Side-chain substitutions in a minibinder against a Tsi6 domain-containing protein

The target was a Tsi6 domain-containing protein from Gammaproteobacteria.

Target sequence: MDRIVKNDKIVQVATDLKKLILEAKIGFPASAESLEQIIPFVDKALSDPLFTPQRLRFDHLFIESELANNKELADLYSKFANLYEGLEA

Starting binder sequence: MARFIKEAAREIRNMRATDGNIDERFEEILRRVVSLAKKQGYSEEFIPRVAGYLGELLEEVKAQ

The predicted pose of the binder on its target:
Amino acid sequence: MDRIVKNDKIVQVATDLKKLILEAKIGFPASAESLEQIIPFVDKALSDPLFTPQRLRFDHLFIESELANNKELADLYSKFANLYEGLEA
Amino acid sequence: MARFIKEAAREIRNMRATDGNIDERFEEILRRVVSLAKKQGYSEEFIPRVAGYLGELLEEVKAQ
Repeated sequence: MDRIVKNDKIVQVATDLKKLILEAKIGFPASAESLEQIIPFVDKALSDPLFTPQRLRFDHLFIESELANNKELADLYSKFANLYEGLEA
Repeated sequence: MARFIKEAAREIRNMRATDGNIDERFEEILRRVVSLAKKQGYSEEFIPRVAGYLGELLEEVKAQ
């Protein structure tokens, strides 16, 4: 039986990540479209009380791009992705 | 950091599936990128995701 529990850790991480994404869209306009693709998944983590881990497929948008120079964003995205995919509790 | 990851990805994409030392070359590239990320203070969450991304690129090269 799967227990579906709102993960307070992912909510805090998603809150912080959304702020950084919105700031990065302004600071890195060439990356704005890529950052836009992630926002719906961040919003899902913030609003869905029955959240089930799923794969995120956005590593290529962060890792091989100028966004990787933003250490705070890169680290926070990675933490979010791990939580979203169920790789950390 | 982005420049070094881009260079590593380009080196991997330039490999050929028939290269006899492809895995050894990949490991050297990976060690360089991981070492640099650690030196620059990137997190234990980010570093494994970079390694996985580069590993996926290698698998694409091998599948050609």

All structures and binding outcomes described here were predicted by computation, and none was measured in an assay.

The first variant changed binder glutamate 45 to aspartate and tyrosine 53 to arginine, and the modelled interface improved. The shorter Asp45, in a loop, still lay against target Ser78 and Lys79, near the like charge of Glu88, and added a hydrogen bond to Asn82. In helix 3, Arg53 kept contact with target Ile63, lost His60, and replaced a hydrogen bond to Glu64 with a salt bridge. Either new polar interaction could have helped, and both substitutions were carried forward as the working design.

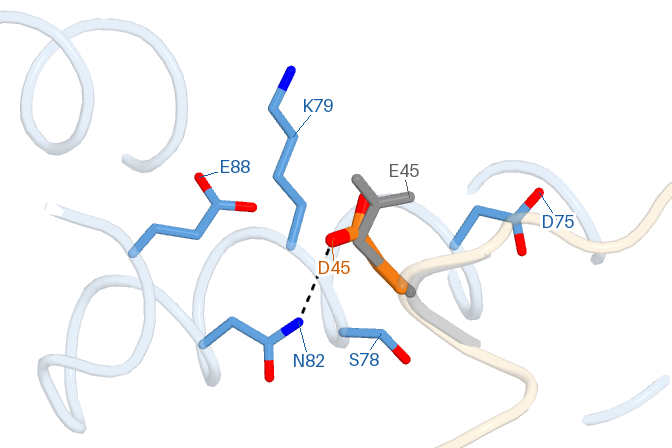
Glutamate 45 to aspartate, with the old side chain in gray, the new one in orange, and target residues including Ser78, Lys79, Asn82 and Glu88 in blue. Each close-up shows one of several predicted models, with close polar atoms joined by dashes; the text goes by what most predictions agree on, which may be fewer bonds.

Changing arginine 3 to lysine and isoleucine 5 to leucine, both in binder helix 1, left predicted binding about the same. Arg3 had only grazed target Asn69, and lysine found no lasting partner. Leu5 rested on target Ile63 as isoleucine had. Both substitutions preserved the chemistry of their positions, which may explain the small effect. Neither was kept.

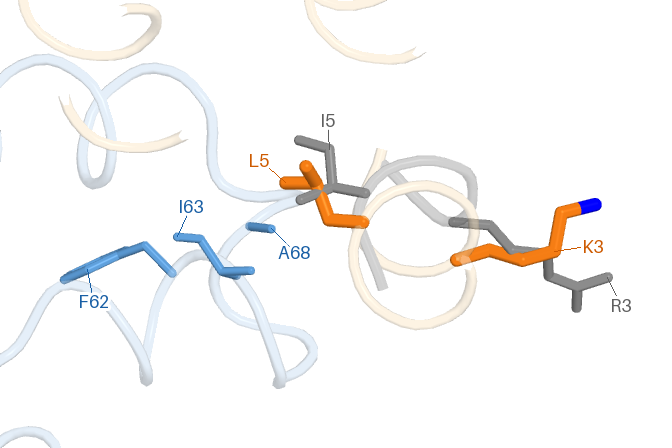
Isoleucine 5 to leucine and arginine 3 to lysine, with target Phe62, Ile63 and Ala68.

With binder tyrosine 42 changed to aspartate and valine 50 to tryptophan, the modelled interface deteriorated sharply. Tyr42 had reached from its loop to lie along target Lys71 and hydrogen bond to the backbone of Ala68, while Val50 in helix 3 had touched target Ile63. The variant could not be placed reliably on the target, so its contacts were unknown. Aspartate may have lacked the necessary reach, or tryptophan may have crowded the site. The working design was unchanged.

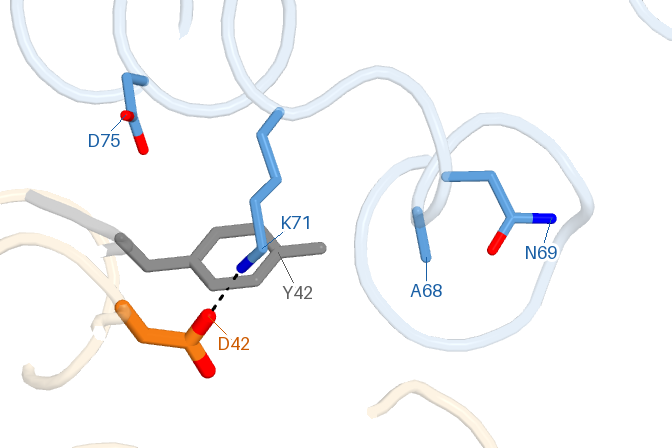
Tyrosine 42 to aspartate, with target Ala68, Asn69, Lys71 and Asp75.

At the binder's amino terminus, methionine 1 to serine made predicted binding stronger. Both side chains only brushed target Asn69, although binder Arg53 gained contact with target His60 elsewhere. The local contacts did not explain the result, but a small polar residue may suit this chain end better than a long nonpolar one. Ser1 joined the working design.

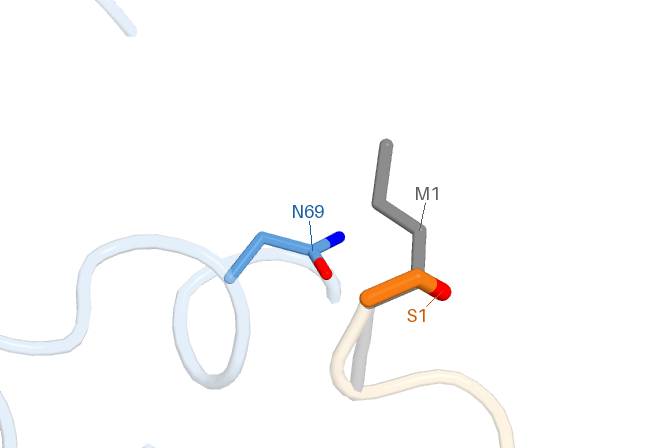
Methionine 1 to serine, beside target Asn69.

The next variant changed serine 1 to tyrosine, and the modelled interaction got much weaker. Tyrosine made the same marginal contact with target Asn69, so again the contacts offered no explanation. Serine had now fared better than both methionine and tyrosine, suggesting that bulk was unhelpful at this end of the binder, and it stayed.

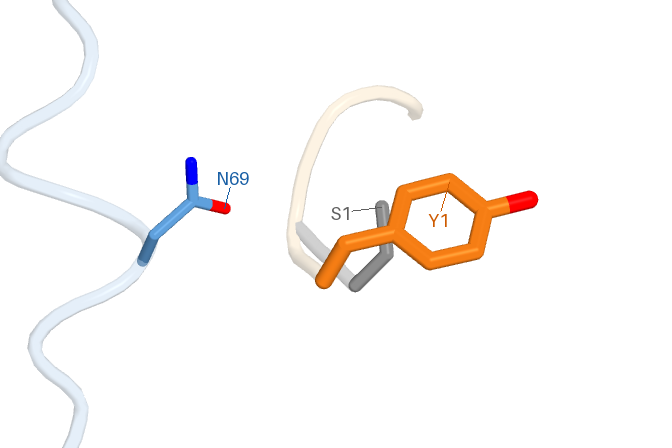
Serine 1 to tyrosine, beside target Asn69.

Binder arginine 3 to serine, together with isoleucine 5 to tryptophan, gave weaker predicted binding. Ser3 gained a backbone hydrogen bond to target Asn69, Trp5 remained on target Ile63, and binder Ala9 came against target Glu64. These added contacts did not account for the decline. The large indole may have fitted less well than isoleucine, or the loss of a positive charge may have mattered. Both substitutions were dropped.

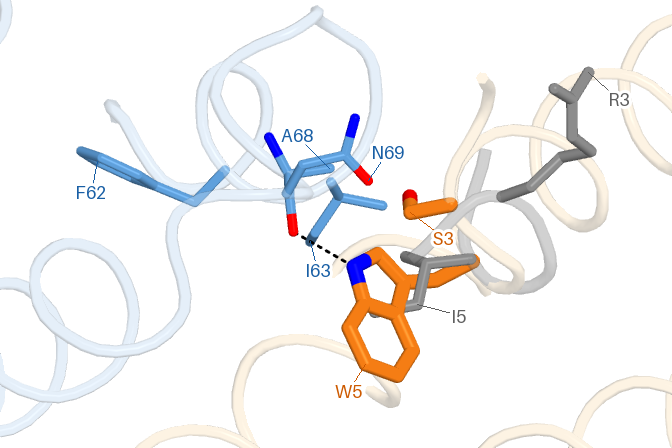
Isoleucine 5 to tryptophan and arginine 3 to serine, with target Phe62, Ile63, Ala68 and Asn69.

When binder glycine 41 was changed to proline and phenylalanine 46 to tryptophan, the modelled interface deteriorated greatly. Gly41, in a loop, had made a backbone hydrogen bond to target Lys71, which proline lost. In helix 3, Phe46 had lain against target Phe62, Ile63 and Ala74, whereas tryptophan met Ala74 and Ser78. Proline's restricted backbone may have distorted the loop, and the larger ring may not have fitted where phenylalanine had. Neither was adopted.

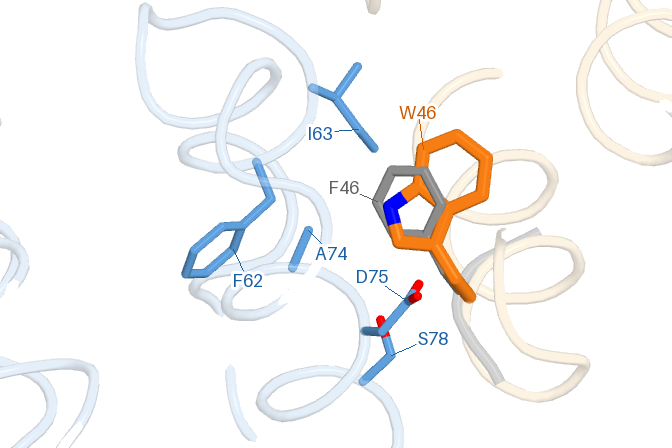
Phenylalanine 46 to tryptophan, with target Phe62, Ile63, Ala74, Asp75 and Ser78.

Alanine 9 to valine, in binder helix 1, left the modelled interaction essentially unchanged. Valine settled against target Glu64, which alanine had scarcely reached, but binder Lys6 lost its own packing on that residue. The gain and loss appeared to cancel, and the working design retained Ala9.

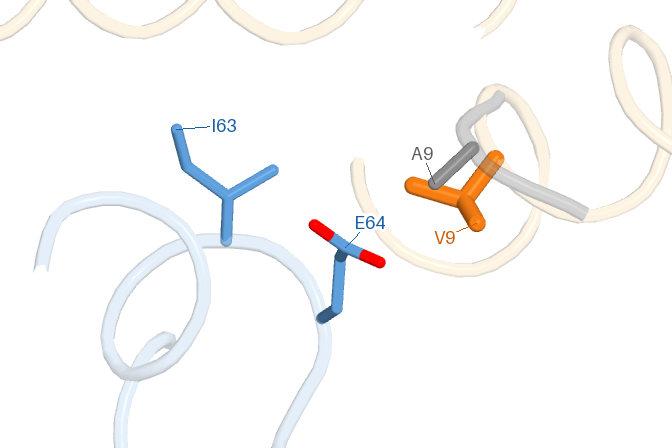
Alanine 9 to valine, with target Ile63 and Glu64.

A variant combining binder alanine 2 to phenylalanine with leucine 54 to isoleucine had far weaker predicted binding. Ala2, in the terminal loop, had nestled against target Ala68 and Asn69 and made a backbone hydrogen bond to the latter. Phenylalanine kept only a glancing contact with Asn69, and Ile54 in helix 3 lost leucine's faint contact with target Ile63. The ring plausibly prevented a close approach of the backbone, though its effect was not isolated. The pair was discarded.

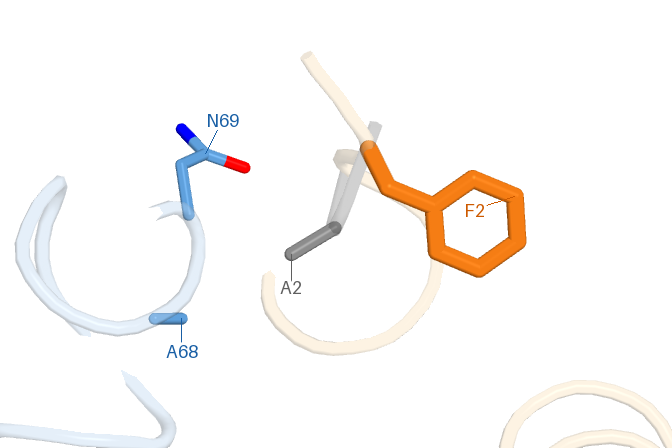
Alanine 2 to phenylalanine, with target Ala68 and Asn69.

Next, binder phenylalanine 46 was changed to histidine and arginine 53 back to tyrosine, and the modelled interaction got stronger. His46 gave up target Phe62 and Ile63, kept Ala74, and lay against Asp75 and Ser78, hydrogen bonding to the serine. Tyr53 covered target His60, Ile63 and Glu64, with a hydrogen bond to Glu64 in place of the salt bridge. Elsewhere, binder Ala9 gained contact with target Glu64, and binder Asp45 lost its bond to target Asn82. Rings that can both pack and hydrogen bond may suit these partly polar surfaces, but neither could be credited alone. Both entered the working design.

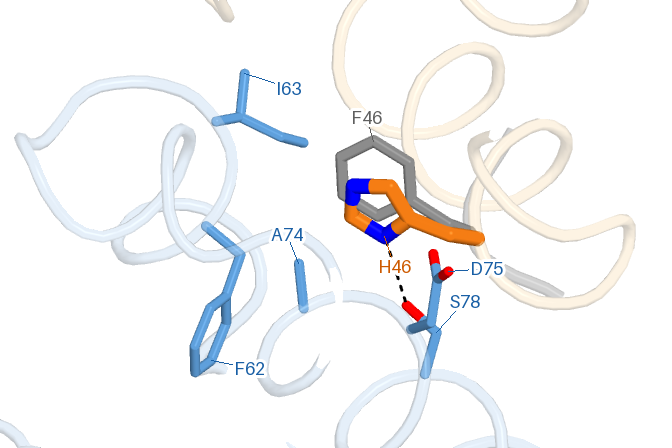
Phenylalanine 46 to histidine, with target Phe62, Ile63, Ala74, Asp75 and Ser78.

At the same binder positions, histidine 46 to asparagine and tyrosine 53 to asparagine made predicted binding much weaker. Asn46 hydrogen bonded to target Asp75 and Ser78 but no longer touched Ala74. Asn53 met target Asp59 and Ile63 while losing His60 and Glu64. Binder Asp45 also recovered its bond to target Asn82, yet the new hydrogen bonds apparently could not replace what the rings had provided. His46 and Tyr53 remained.

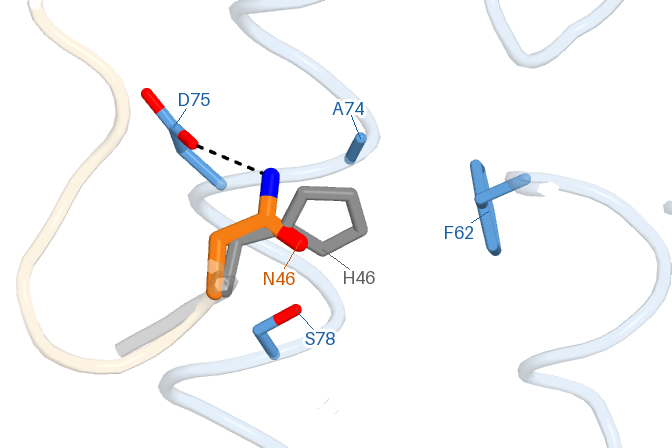
Histidine 46 to asparagine, with target Phe62, Ala74, Asp75 and Ser78.

Changing binder serine 43 to histidine and arginine 49 to isoleucine caused the modelled interface to deteriorate severely. Ser43 had tied its loop to target Asp75 through backbone and side-chain hydrogen bonds. From helix 3, Arg49 had formed salt bridges with target Asp59 and Glu85, hydrogen bonded to Asn82, and stretched across Ser78 and Ala81. No dependable bound arrangement emerged for the variant. Short, uncharged isoleucine could not supply those polar interactions, a likely cost, although histidine may also have disrupted the loop. Neither substitution was retained.

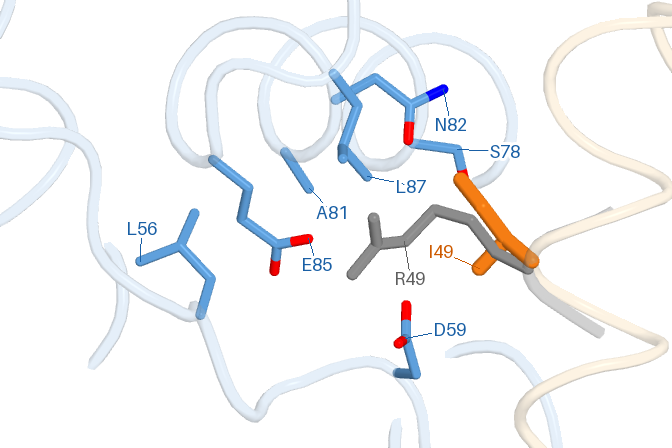
Arginine 49 to isoleucine, laid onto the earlier design's pose, with target residues including Asp59, Ser78, Ala81, Asn82 and Glu85.

With binder alanine 2 changed to methionine, the modelled interaction got weaker. Methionine preserved the packing on target Ala68 and Asn69 and the backbone hydrogen bond, and binder His46 gained contact with target Phe62. No lost contact explained the outcome, but together with the phenylalanine variant it suggested that position 2 favored a small side chain. Alanine was kept.

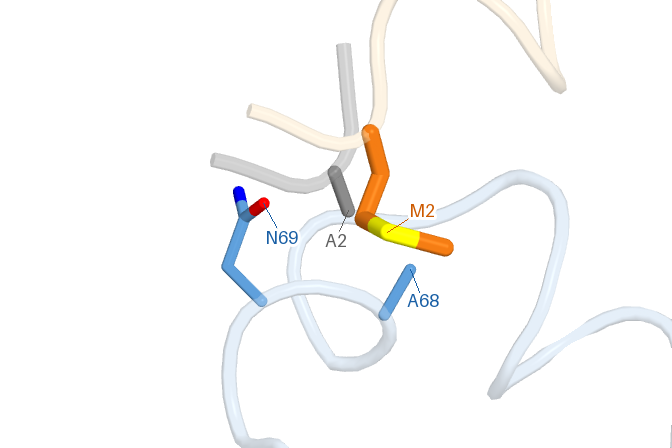
Alanine 2 to methionine, with target Ala68 and Asn69.

Returning binder aspartate 45 to glutamate made no appreciable difference to predicted binding. Glutamate rested on target Ser78 and Lys79 as aspartate had, and was no longer close to the negative charge of Glu88. In this setting either acid seemed acceptable, and Asp45 stayed in the working design.

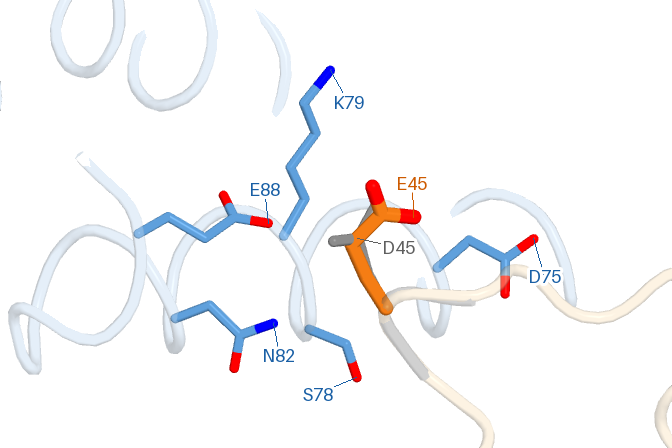
Aspartate 45 to glutamate, with target residues including Ser78, Lys79, Asn82 and Glu88.

In the same binder loop, glutamate 44 to aspartate left the modelled interface about as it was. Neither residue made sustained contact with the target, so shortening the side chain while keeping its charge probably disturbed little. The substitution was not carried forward.

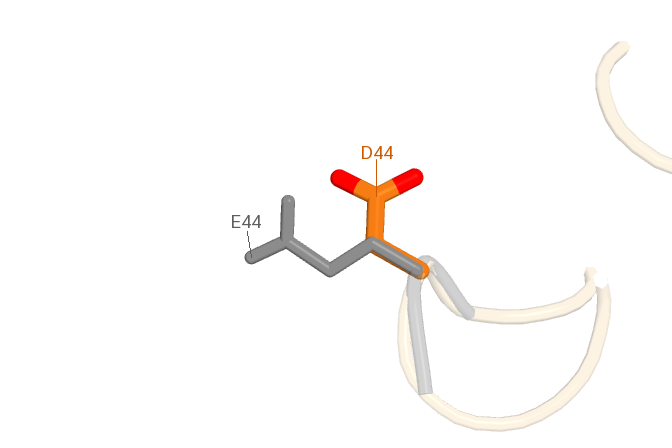
Glutamate 44 to aspartate, with no target residue near enough to be drawn.

When binder glutamine 40 to asparagine was paired with glutamate 44 to aspartate, predicted binding again held steady. Asn40, in helix 2, preserved the backbone hydrogen bond to target Lys71, and Asp44 stayed clear of the target. A bond made through the backbone presumably depended little on side-chain length. The working design kept Gln40 and Glu44.

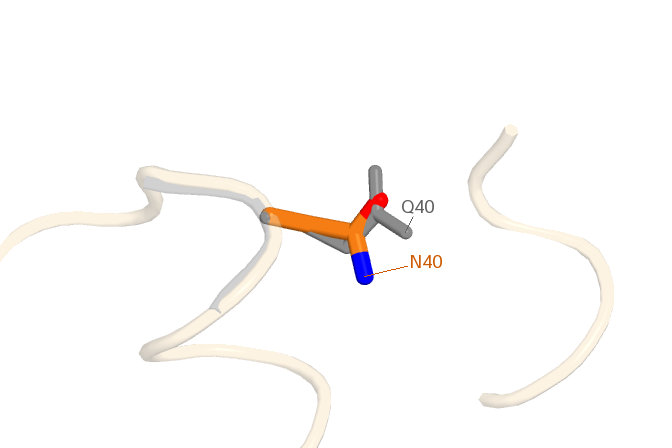
Glutamine 40 to asparagine, with no target residue near enough to be drawn.

Binder serine 43 to asparagine, combined with leucine 57 to tyrosine, made the modelled interaction far weaker. Asn43 still touched target Asp75 but lost serine's hydrogen bonds to it. In helix 3, Tyr57 gained a hydrogen bond to target Glu64, which leucine had only skimmed. Binder Ala2 and Ala9 also lost their packing on target Asn69 and Glu64, respectively, and binder Gln40 lost its bond to target Lys71. Such scattered losses suggested that the binder had shifted, which either substitution could have caused. Both were set aside.

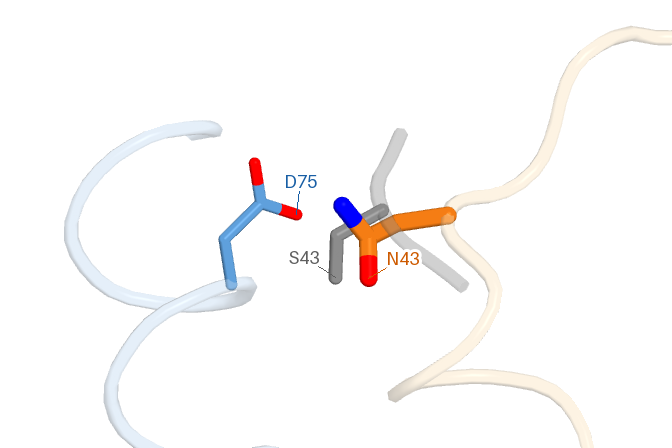
Serine 43 to asparagine, beside target Asp75.

The best design overall carried methionine 1 to serine, glutamate 45 to aspartate and phenylalanine 46 to histidine, with position 53 back at its original tyrosine. Its predicted binding was far stronger than that of the starting design, and its interface was modelled with confidence.

Final binder sequence: SARFIKEAAREIRNMRATDGNIDERFEEILRRVVSLAKKQGYSEDHIPRVAGYLGELLEEVKAQ

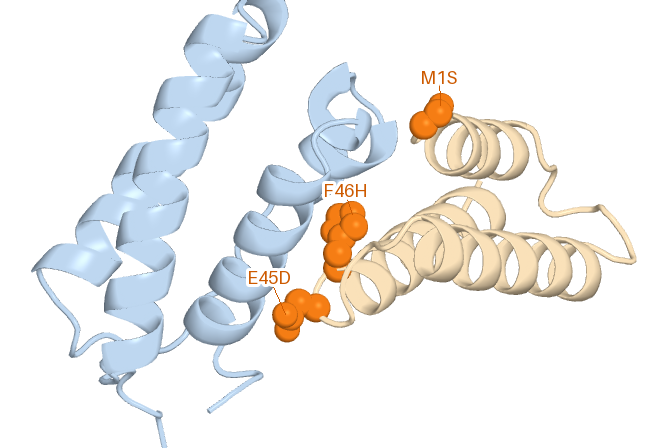
The whole final complex, with the target in pale blue, the binder in pale orange, and side chains that differ from the start as orange spheres.

Against this target, the predictions favored a binder whose helix 3 combined packing with polar interactions. Arginine at 49 bridged target Asp59 and Glu85, and a compact valine at 50 met target Ile63. The best pairing tried at 46 and 53 was a histidine bonded to target Ser78 and a tyrosine spanning target His60, Ile63 and Glu64. In the preceding binder loop, the favored residues were a flexible glycine at 41, tyrosine at 42 against target Ala68 and Lys71, serine at 43 bonded to target Asp75, and either acid at 45. Helix 1 supplied a medium-sized aliphatic residue at 5 for target Ile63 and an arginine at 13, never varied, for target Glu64. Small residues fared best at binder positions 1 and 2, while conservative substitutions at 3, 9, 40 and 44 made little difference.

The predictions most directly disfavored bulk at binder positions 1 and 2. On the less certain evidence of paired substitutions, they also argued against tryptophan at 5, 46 or 50, proline at 41, asparagine in place of the rings at 46 and 53, and replacing Tyr42, Ser43 or Arg49. An added hydrogen bond was not enough to improve the modelled interface when the surrounding fit was lost.